# Nanobody recognition of a PemK/MazF family toxin

Target, a type II toxin-antitoxin system PemK/MazF family toxin from Bacillota: MTGKAYVSTFQYYDIRSKKMSFKSRPVLVIGQADTSDYVVLPISRVTNKANLDNYYDVPIDPTDAPKMNLKQLSYVRTHKQTVVNAASLTKEIIDFRTEYEEIYLKILSKVEEFQSDLIKNAI

Starting nanobody: QVQLVESGGGLVQAGGSLRLSCAASGISDSIAYMGWYRQAPGKERELVAGIIFERGSTYYADSVKGRFTISRDNAKNTVYLQMNSLKPEDTAVYYCAAIGASDDYELYWGQGTQVTVSS

Modelled complex:
């Protein structure tokens, strides 16, 4: 699963219903936390631009990664690592590491920087 | 236009069984994922069981393991939830949800079917 992009399910708070529900989004799998849990980076349009991080949100234009079948400019959110269970990794999109190696390595470089800063600030 | 139709809900006494069905239509390709979710009054929606079609992997919430079984009929774009040893705590509206095999990454929802388990 590492290096592959998946459609993942996730819980979100639906403000209209005031209840937790589920929806789906693409994610990039970058590692494994244990036997059934995976470390992923969300891939998102970041509709509210106030939430956009100009440094850690790596843009993916649909023309740069056409096999991702993204409909709009999207971002790999390298500062938003999340652990998901294998049950949430519902559909493989593409082997992102193999098909888009340059973008993949850039993404990992940003993750490394973020983790380094995290550790420095935690000491 | 994707439609998911649940059936098989009803009233049953504790210890009883029900079988839910979810039939998908309007999908030009096959299904990649189907999951059963439930929502009790005043509670949040939760995943009960899921099946990932390509891998054949099944997943269950801890509260239903050993009692519920998710299965599919490959010929019919239909998924079943066999619910055995039912408890009052299983009372909820049960929804099926699906992700198609095409490049549409949307999670589609059915309208739900009521399951009521009496003491």
């Amino acid at each position: 699963m590492t290096g592959k992009a998946y459609v993942s399910t996730f819980q979100y708070y639906d403000i209209r219903s005031k209840k937790m529900s589920f929806k789906s989004r693409p994610v990039l799998v970058i590692g494994q936390a244990d036997t059934s849990d995976y470390v992923v980076l969300p891939i998102s349009r970041v509709t509210n631009k106030a939430n956009l991080d100009n440094y850690y949100d790596v843009p993916i234009d649909p023309t740069d990664a056409p096999k991702m079948n993204l409909k709009q400019l999207s971002y790999v959110r390298t500062h938003k690592q999340t652990v998901v269970n294998a049950a949430s990794l519902t559909k493989e999109i593409i082997d992102f590491r193999t098909e888009y190696e340059e973008i993949y390595l850039k993404i990992l470089s940003k993750v490394e920087e973020f983790q380094s800063d995290l550790i420095k600030n935690a000491i | 236009q994707v439609q998911l139709v649940e059936s098989g809900g009803g009233l049953v006494q504790a210890g009883g069984s029900l079988r839910l069905s979810c039939a998908a239509s309007g999908i030009s390709d096959s299904i990649a994922y189907m999951g059963w979710y439930r929502q009790a009054p005043g509670k949040e929606r939760e995943l009960v069981a899921g099946i990932i079609f390509e891998r054949g992997s099944t997943y269950y919430a801890d509260s239903v393991k050993g009692r519920f079984t998710i299965s599919r009929d490959n010929a019919k774009n239909t998924v079943y939830l066999q619910m055995n040893s039912l408890k009052p705590e299983d009372t909820a509206v049960y929804y099926c949800a699906a992700i198609g095999a095409s490049d549409d990454y949307e999670l589609y929802w059915g309208q739900g079917t009521q399951v009521t388990v009496s003491s």

The site lay mainly on the target's strands. In the starting model, the binder's three variable loops, CDR1, CDR2 and CDR3, gathered around target Thr90 and Lys91. CDR3 also reached target Val7 and Ser24, while the binder's framework covered target Met20 and Phe22. Residues are numbered sequentially along each chain, without an antibody numbering scheme.

All structures and binding outcomes described here were computational estimates, and none was measured. Each design was made from, and compared with, the best binder so far, called the reference.

## Phe53→Tyr + Asp103→Pro + Glu106→Asp

Of these three binder residues, Asp103 was the most engaged, resting against target Asn69 and hydrogen bonding to it. Glu106 grazed target Ser24, and Phe53 had no steady partner. The design scored far below the starting nanobody, which remained the reference. No reliable binding pose emerged, so the contacts could not show whether one mutation or the combination was responsible.

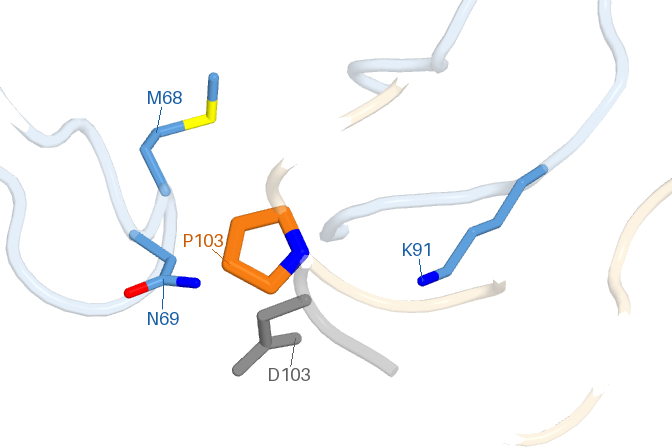
Asp103→Pro overlaid on the reference pose near target Met68, Asn69 and Lys91, with the old side chain gray, the new one orange and target residues blue. Dashes in these pictures mark polar contacts in a single prediction; the text goes by what most predictions agree on, which may be fewer bonds.

## Gly100→Pro + Ala101→Gly

In CDR3, Gly100 only brushed target Lys91, while the backbone of Ala101 hydrogen bonded to it. The double mutation was computed to be favorable and became the reference.

The backbone bond moved to Pro100, leaving Gly101 in marginal contact. Elsewhere, binder Ile52 gained packing against target Ala87, and binder Tyr105 against target Pro26. Proline restricts a backbone and glycine frees it, so the pair may have reshaped the loop to fit around the lysine.

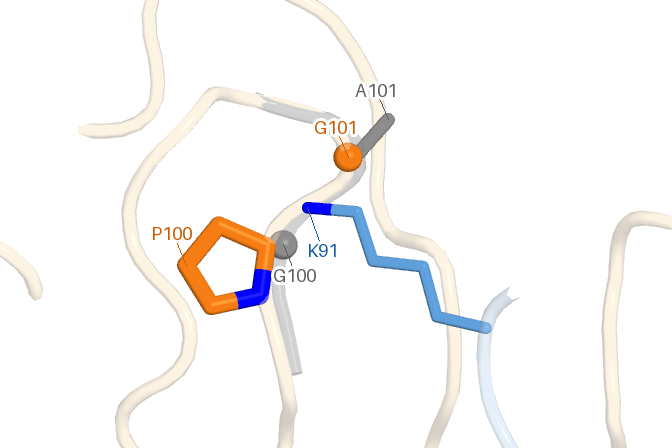
Gly100→Pro and Ala101→Gly beside target Lys91.

## Arg55→Lys + Gly101→Ala + Asp103→Asn

Arg55 of CDR2 lay against target Met1 and hydrogen bonded to the backbone of target Ala86 and Leu89. Gly101 skimmed target Lys91, and Asp103 leaned on target Asn69. This design scored below the reference and was set aside.

Ala101 regained its backbone bond and Asn103 kept the packing, but Lys55 scarcely reached target Met1 and Tyr6, and binder Ile52 lost target Ala87. The lost bonds at position 55 were a plausible cause: lysine keeps the charge but lacks arginine's broad array of hydrogen bond donors.

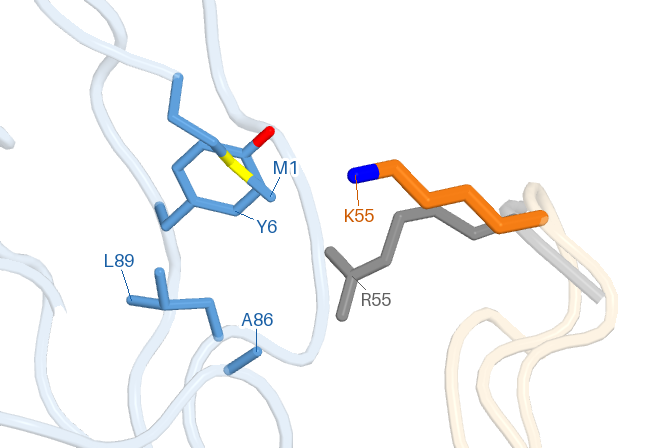
Arg55→Lys with target Met1, Tyr6, Ala86 and Leu89.

## Tyr59→Ala + Ile99→Leu + Asp103→Leu

Binder Tyr59 covered the target's helical Ala86 and Ala87, Ile99 met target Val7 and Thr90, and Asp103 touched target Asn69. Replacing all three was computed to be strongly unfavorable, and the reference stood. No dependable pose was found. Removing an aromatic cover, moving a side-chain branch and setting leucine beside a polar residue could each have contributed.

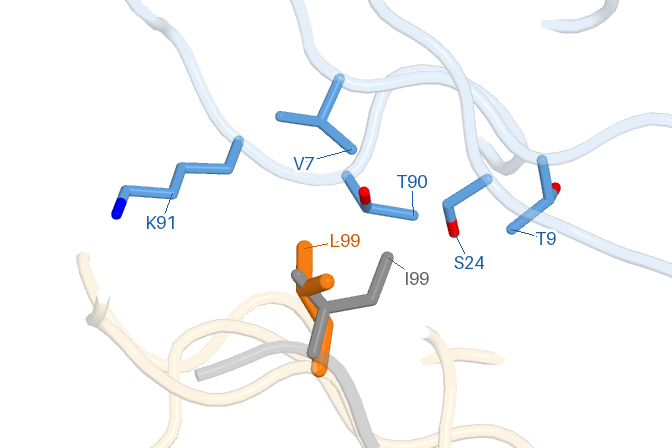
Ile99→Leu among target Val7, Thr9, Ser24, Thr90 and Lys91.

## Gly56→Asn + Asp103→Pro

Gly56 in CDR2 made no lasting contact, whereas Asp103 lay against target Asn69. The design scored about level with the reference and was not adopted.

Asn56 stayed unengaged, and Pro103 kept only a faint contact with target Asn69. Binder Glu54 gained packing against target Lys91, while binder Leu107 lost target Thr9. Proline at 103 was thus tolerated here, suggesting that the first design's decline depended on its other mutations or its earlier CDR3 sequence.

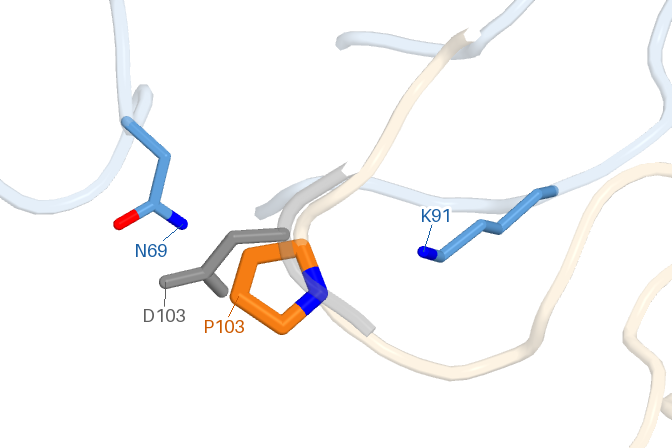
Asp103→Pro near target Asn69 and Lys91.

## Arg55→Gln + Ser102→Arg

Binder Arg55 bridged the backbone of target Ala86 and Leu89, and Ser102 bonded through its own backbone to target Lys91. The pair of mutations scored far below the reference and was dropped.

Arg102 preserved the backbone bond, but Gln55 had no steady contact. Binder Ile52 lost target Ala87, and Glu54 moved away from the like charge of target Glu92. Loss of the arginine bridge probably mattered, although a new positive charge near the target's lysine may also have hurt.

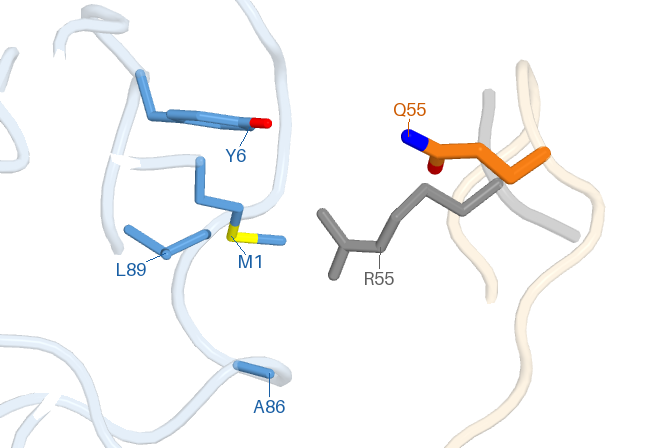
Arg55→Gln with target Met1, Tyr6, Ala86 and Leu89.

## Ile31→Leu + Ser57→Glu + Ser102→Gly

Neither Ile31 in CDR1 nor Ser57 in CDR2 consistently touched the target, while Ser102 made its backbone bond to target Lys91. This design scored above the reference, and all three mutations were carried forward.

Leu31 and Glu57 remained without steady partners, and Gly102 kept the bond. Target Lys91 gained a hydrogen bond with the backbone of binder Asp104 and packing from binder Tyr105. Glycine may have let CDR3 wrap more closely around the lysine, though its effect was not separated from those of the other mutations.

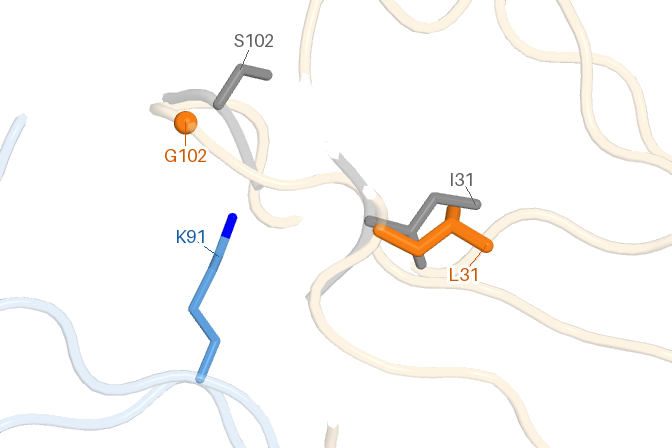
Ser102→Gly and Ile31→Leu, shown with target Lys91.

## Met34→Gly + Glu106→Asp

Met34 of CDR1 had no regular contact, and Glu106 of CDR3 just reached target Ser24. Shortening both was computed to be roughly neutral, leaving the reference in place. Gly34 was likewise unengaged and Asp106 still grazed the serine, which suggested that neither side chain contributed much to the interface.

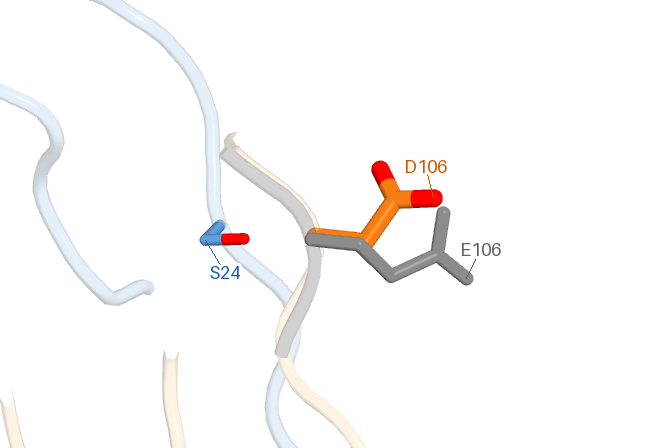
Glu106→Asp beside target Ser24.

## Ile52→Val + Pro100→Glu + Tyr105→His

Binder Ile52 sat against target Ala87 and Thr90, and the Pro100 backbone bonded to target Lys91. Tyr105 nestled among target Val7, Pro26, Lys91 and Ile93, hydrogen bonding to the backbone of target Met68 and, through its own backbone, to target Ser24.

The design scored far below the reference and was discarded. It had no trustworthy pose. The smaller valine and histidine may have left nonpolar surface uncovered, and losing proline may have loosened the loop.

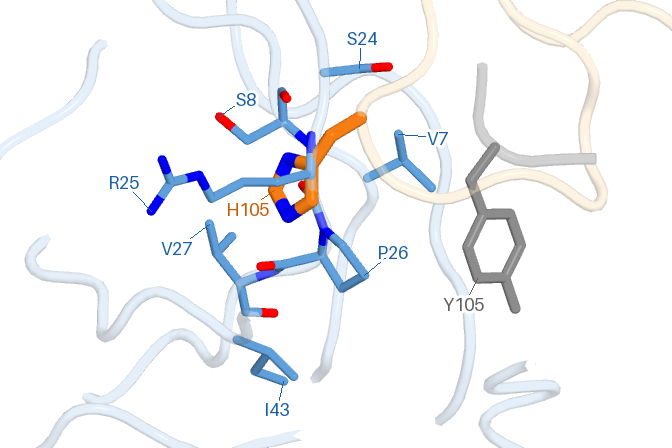
Tyr105→His overlaid on the reference pose, with target residues including Val7, Ser24 and Pro26.

## Ser28→Thr + Phe53→Tyr + Glu106→Asp

Binder Ser28 and Phe53 lacked steady contacts, and Glu106 lightly touched target Ser24. The design scored about the same as the reference, which was retained. The new residues were as peripheral as the old. Binder Arg45 gained packing against target Phe22, and Glu54 against target Lys91 and Glu92, but these additions brought no clear predicted benefit.

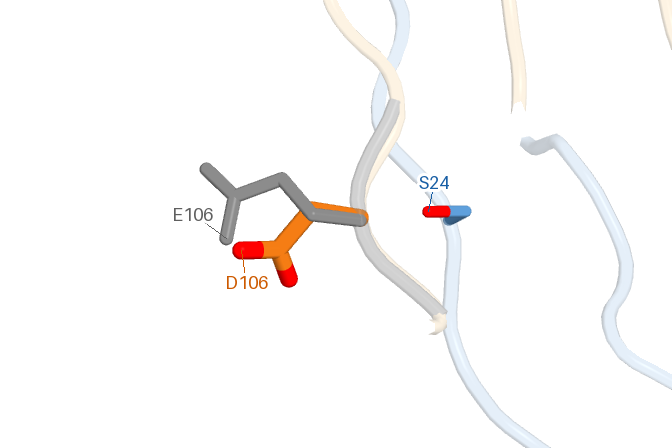
Glu106→Asp and neighboring target Ser24.

## Phe53→Tyr + Glu106→Asp

The same mutations of the unengaged Phe53 and of Glu106, beside target Ser24, were made with Ser28 intact. They were computed to be essentially neutral and were not kept. Tyr53 found no partner, Asp106 brushed the serine, and binder Glu54 again leaned on target Lys91 and Glu92. Every mutation of the first design had now been tolerated in another setting, pointing to an effect of combination or background.

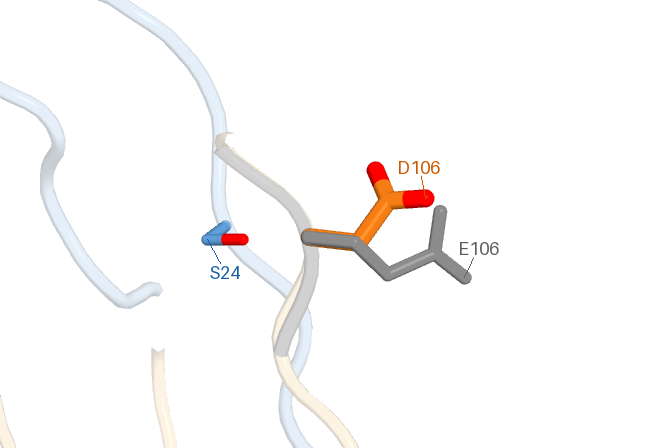
Glu106→Asp next to target Ser24.

## Ala32→His + Ile52→Trp + Leu107→Gln

Ala32 of CDR1 abutted target Lys91, and Ile52 met target Ala87 and Thr90. Leu107 of CDR3 lay across target Thr9, Phe22 and Lys23, with its backbone bonded to target Ser24. The combination was computed to be highly unfavorable and was rejected. With no reliable pose, the cause was uncertain. Larger rings may have crowded positions 32 and 52, while polar glutamine may have matched the target's phenylalanine poorly.

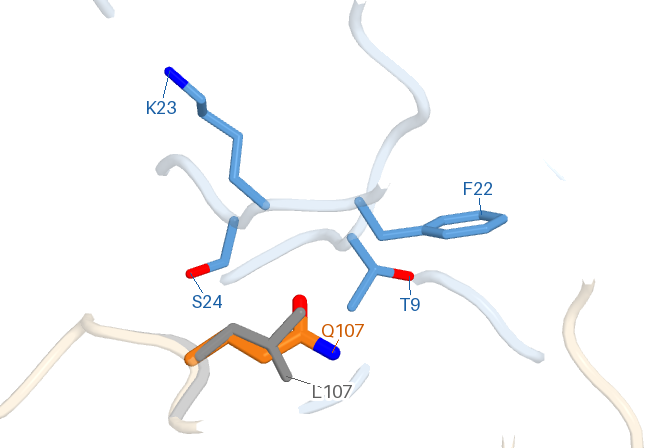
Leu107→Gln overlaid on the reference pose beside target Thr9, Phe22, Lys23 and Ser24.

## Tyr33→Gln + Glu54→Trp

Binder Tyr33 rested on target Thr90. Glu54 hydrogen bonded to the backbone of target Glu92, despite lying near its negative charge. The design scored far below the reference, which was kept, and could not be placed confidently on the target. Any relief of charge repulsion was perhaps outweighed by the loss of tyrosine packing, the loss of the glutamate's bond or the bulk of tryptophan.

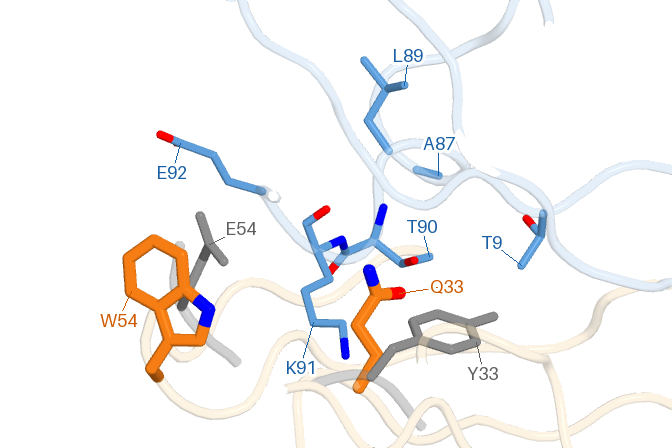
Glu54→Trp and Tyr33→Gln overlaid on the reference pose, with target residues including Thr90, Lys91 and Glu92.

## Arg55→Phe + Pro100→Ile + Tyr105→Asp

These mutations replaced the arginine bonded to target Ala86 and Leu89, the proline bonded to target Lys91, and the tyrosine seated among target Val7, Pro26 and Ile93. They were computed to be strongly unfavorable and went no further. No convincing pose remained. Phenylalanine cannot supply arginine's side-chain hydrogen bonds, and aspartate would bring charge into a largely nonpolar patch, so several losses may have combined.

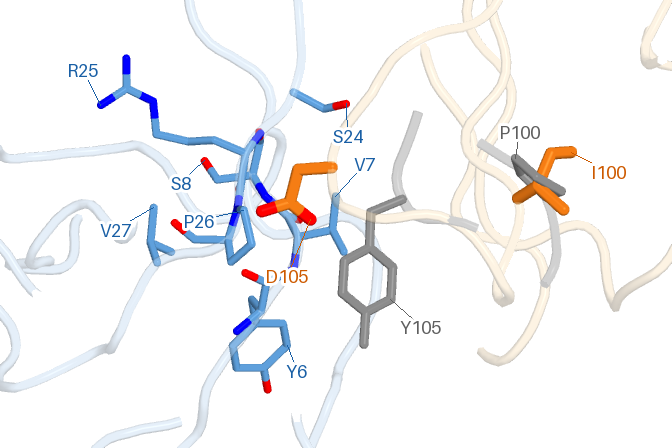
Tyr105→Asp and Pro100→Ile overlaid on the reference pose, with target residues including Val7, Ser24 and Pro26.

## Gly102→Leu + Asp104→Phe + Leu107→Tyr

The backbones of binder Gly102 and Asp104 both bonded to target Lys91, while Leu107 covered target Thr9, Phe22 and Lys23. Enlarging all three gave a design that scored far below the reference and was abandoned. Its pose was unresolved. The added bulk may have distorted the turn around the lysine or overfilled the space at 107.

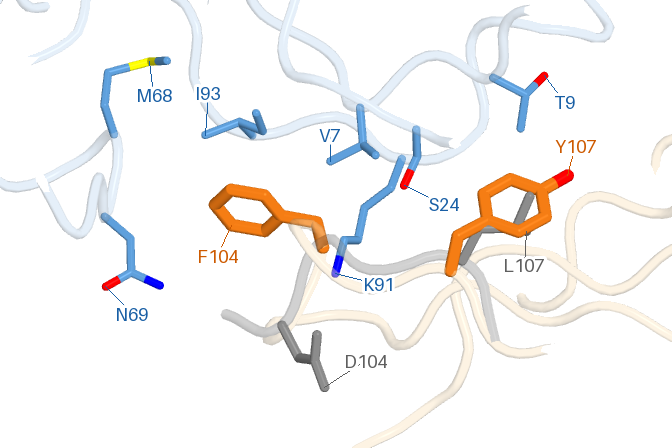
Leu107→Tyr and Asp104→Phe overlaid on the reference pose, with target residues including Thr9, Ser24, Asn69 and Lys91.

## Ala32→Ser + Arg55→Ser + Tyr59→Val

Binder Ala32 touched target Lys91, Tyr59 touched target Ala87, and Arg55 engaged target Met1, Ala86 and Leu89. The design scored far below the reference and was not retained.

Ser32 and Val59 preserved their packing partners, but Ser55 had no steady contact, and binder Glu54 no longer lay near the charge of target Glu92. As with lysine and glutamine at 55, the missing arginine contacts were the likeliest explanation, although that position was never mutated alone.

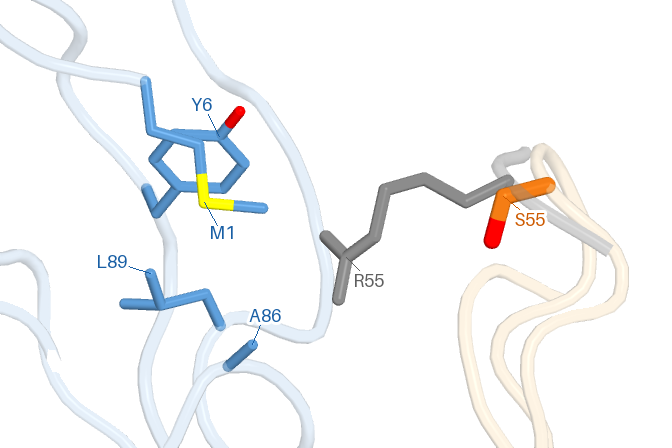
Arg55→Ser with target Met1, Tyr6, Ala86 and Leu89.

## Ala32→Trp + Tyr105→Leu + Leu107→Ile

Binder Ala32 adjoined target Lys91, while Tyr105 and Leu107 covered the surface around target Val7 and Phe22 and made backbone bonds to target Ser24. The mutations were computed to be very unfavorable, and the reference was unchanged. No credible pose was obtained. Hydrophobic character alone appeared insufficient: tryptophan needs far more room than alanine, leucine lacks tyrosine's ring and hydroxyl, and isoleucine branches closer to the backbone than leucine.

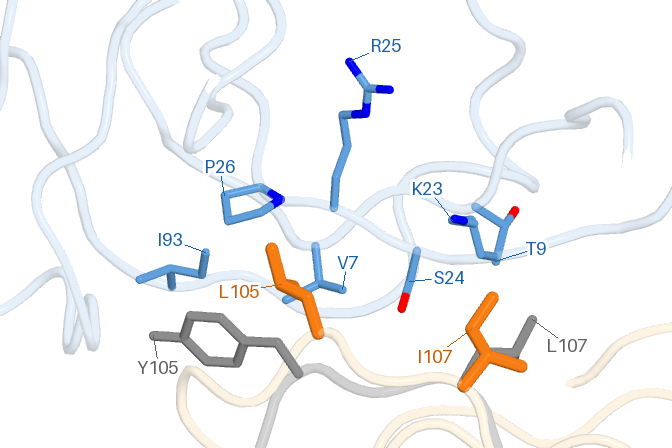
Tyr105→Leu and Leu107→Ile overlaid on the reference pose, with target residues including Val7, Thr9, Ser24, Pro26 and Ile93.

## The resulting nanobody and the target's preferences

The best design combined Gly100→Pro + Ala101→Gly with Ile31→Leu + Ser57→Glu + Ser102→Gly. It scored far above the starting nanobody, and its interface was predicted with confidence.

Final sequence: QVQLVESGGGLVQAGGSLRLSCAASGISDSLAYMGWYRQAPGKERELVAGIIFERGETYYADSVKGRFTISRDNAKNTVYLQMNSLKPEDTAVYYCAAIPGGDDYELYWGQGTQVTVSS

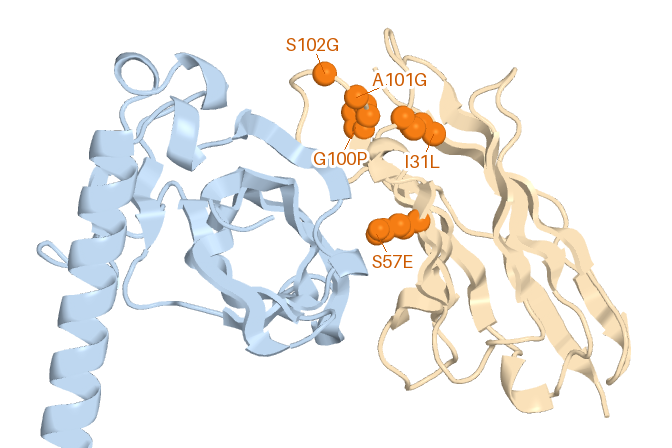
The final complex, with the target pale blue, the binder pale orange and side chains that differ from the start as orange spheres.

The predictions favored a CDR3 that held target Lys91 through backbone hydrogen bonds at 100, 102 and 104, apparently helped by Pro100, Gly101 and Gly102. They favored arginine at 55 to bridge the backbone of target Ala86 and Leu89, tyrosine at 105 to combine nonpolar packing with a bond to target Met68, and leucine at 107 against target Thr9, Phe22 and Lys23. Around these, the binder kept a small Ala32 beside target Lys91, Tyr33, Ile52 and Ile99 on target Thr90, and Tyr59 on target Ala87. Framework Tyr37 and Trp109 covered target Phe22 but were never varied.

Conservative changes at binder positions 28, 53 and 106 were tolerated in the improved background. The predictions disfavored combinations that removed Arg55, replaced Tyr105 or Leu107, or put bulky rings at 32, 52, 54 or 104. Because the mutations came in groups, these preferences remained inferences, best supported where different replacements at one position pointed the same way.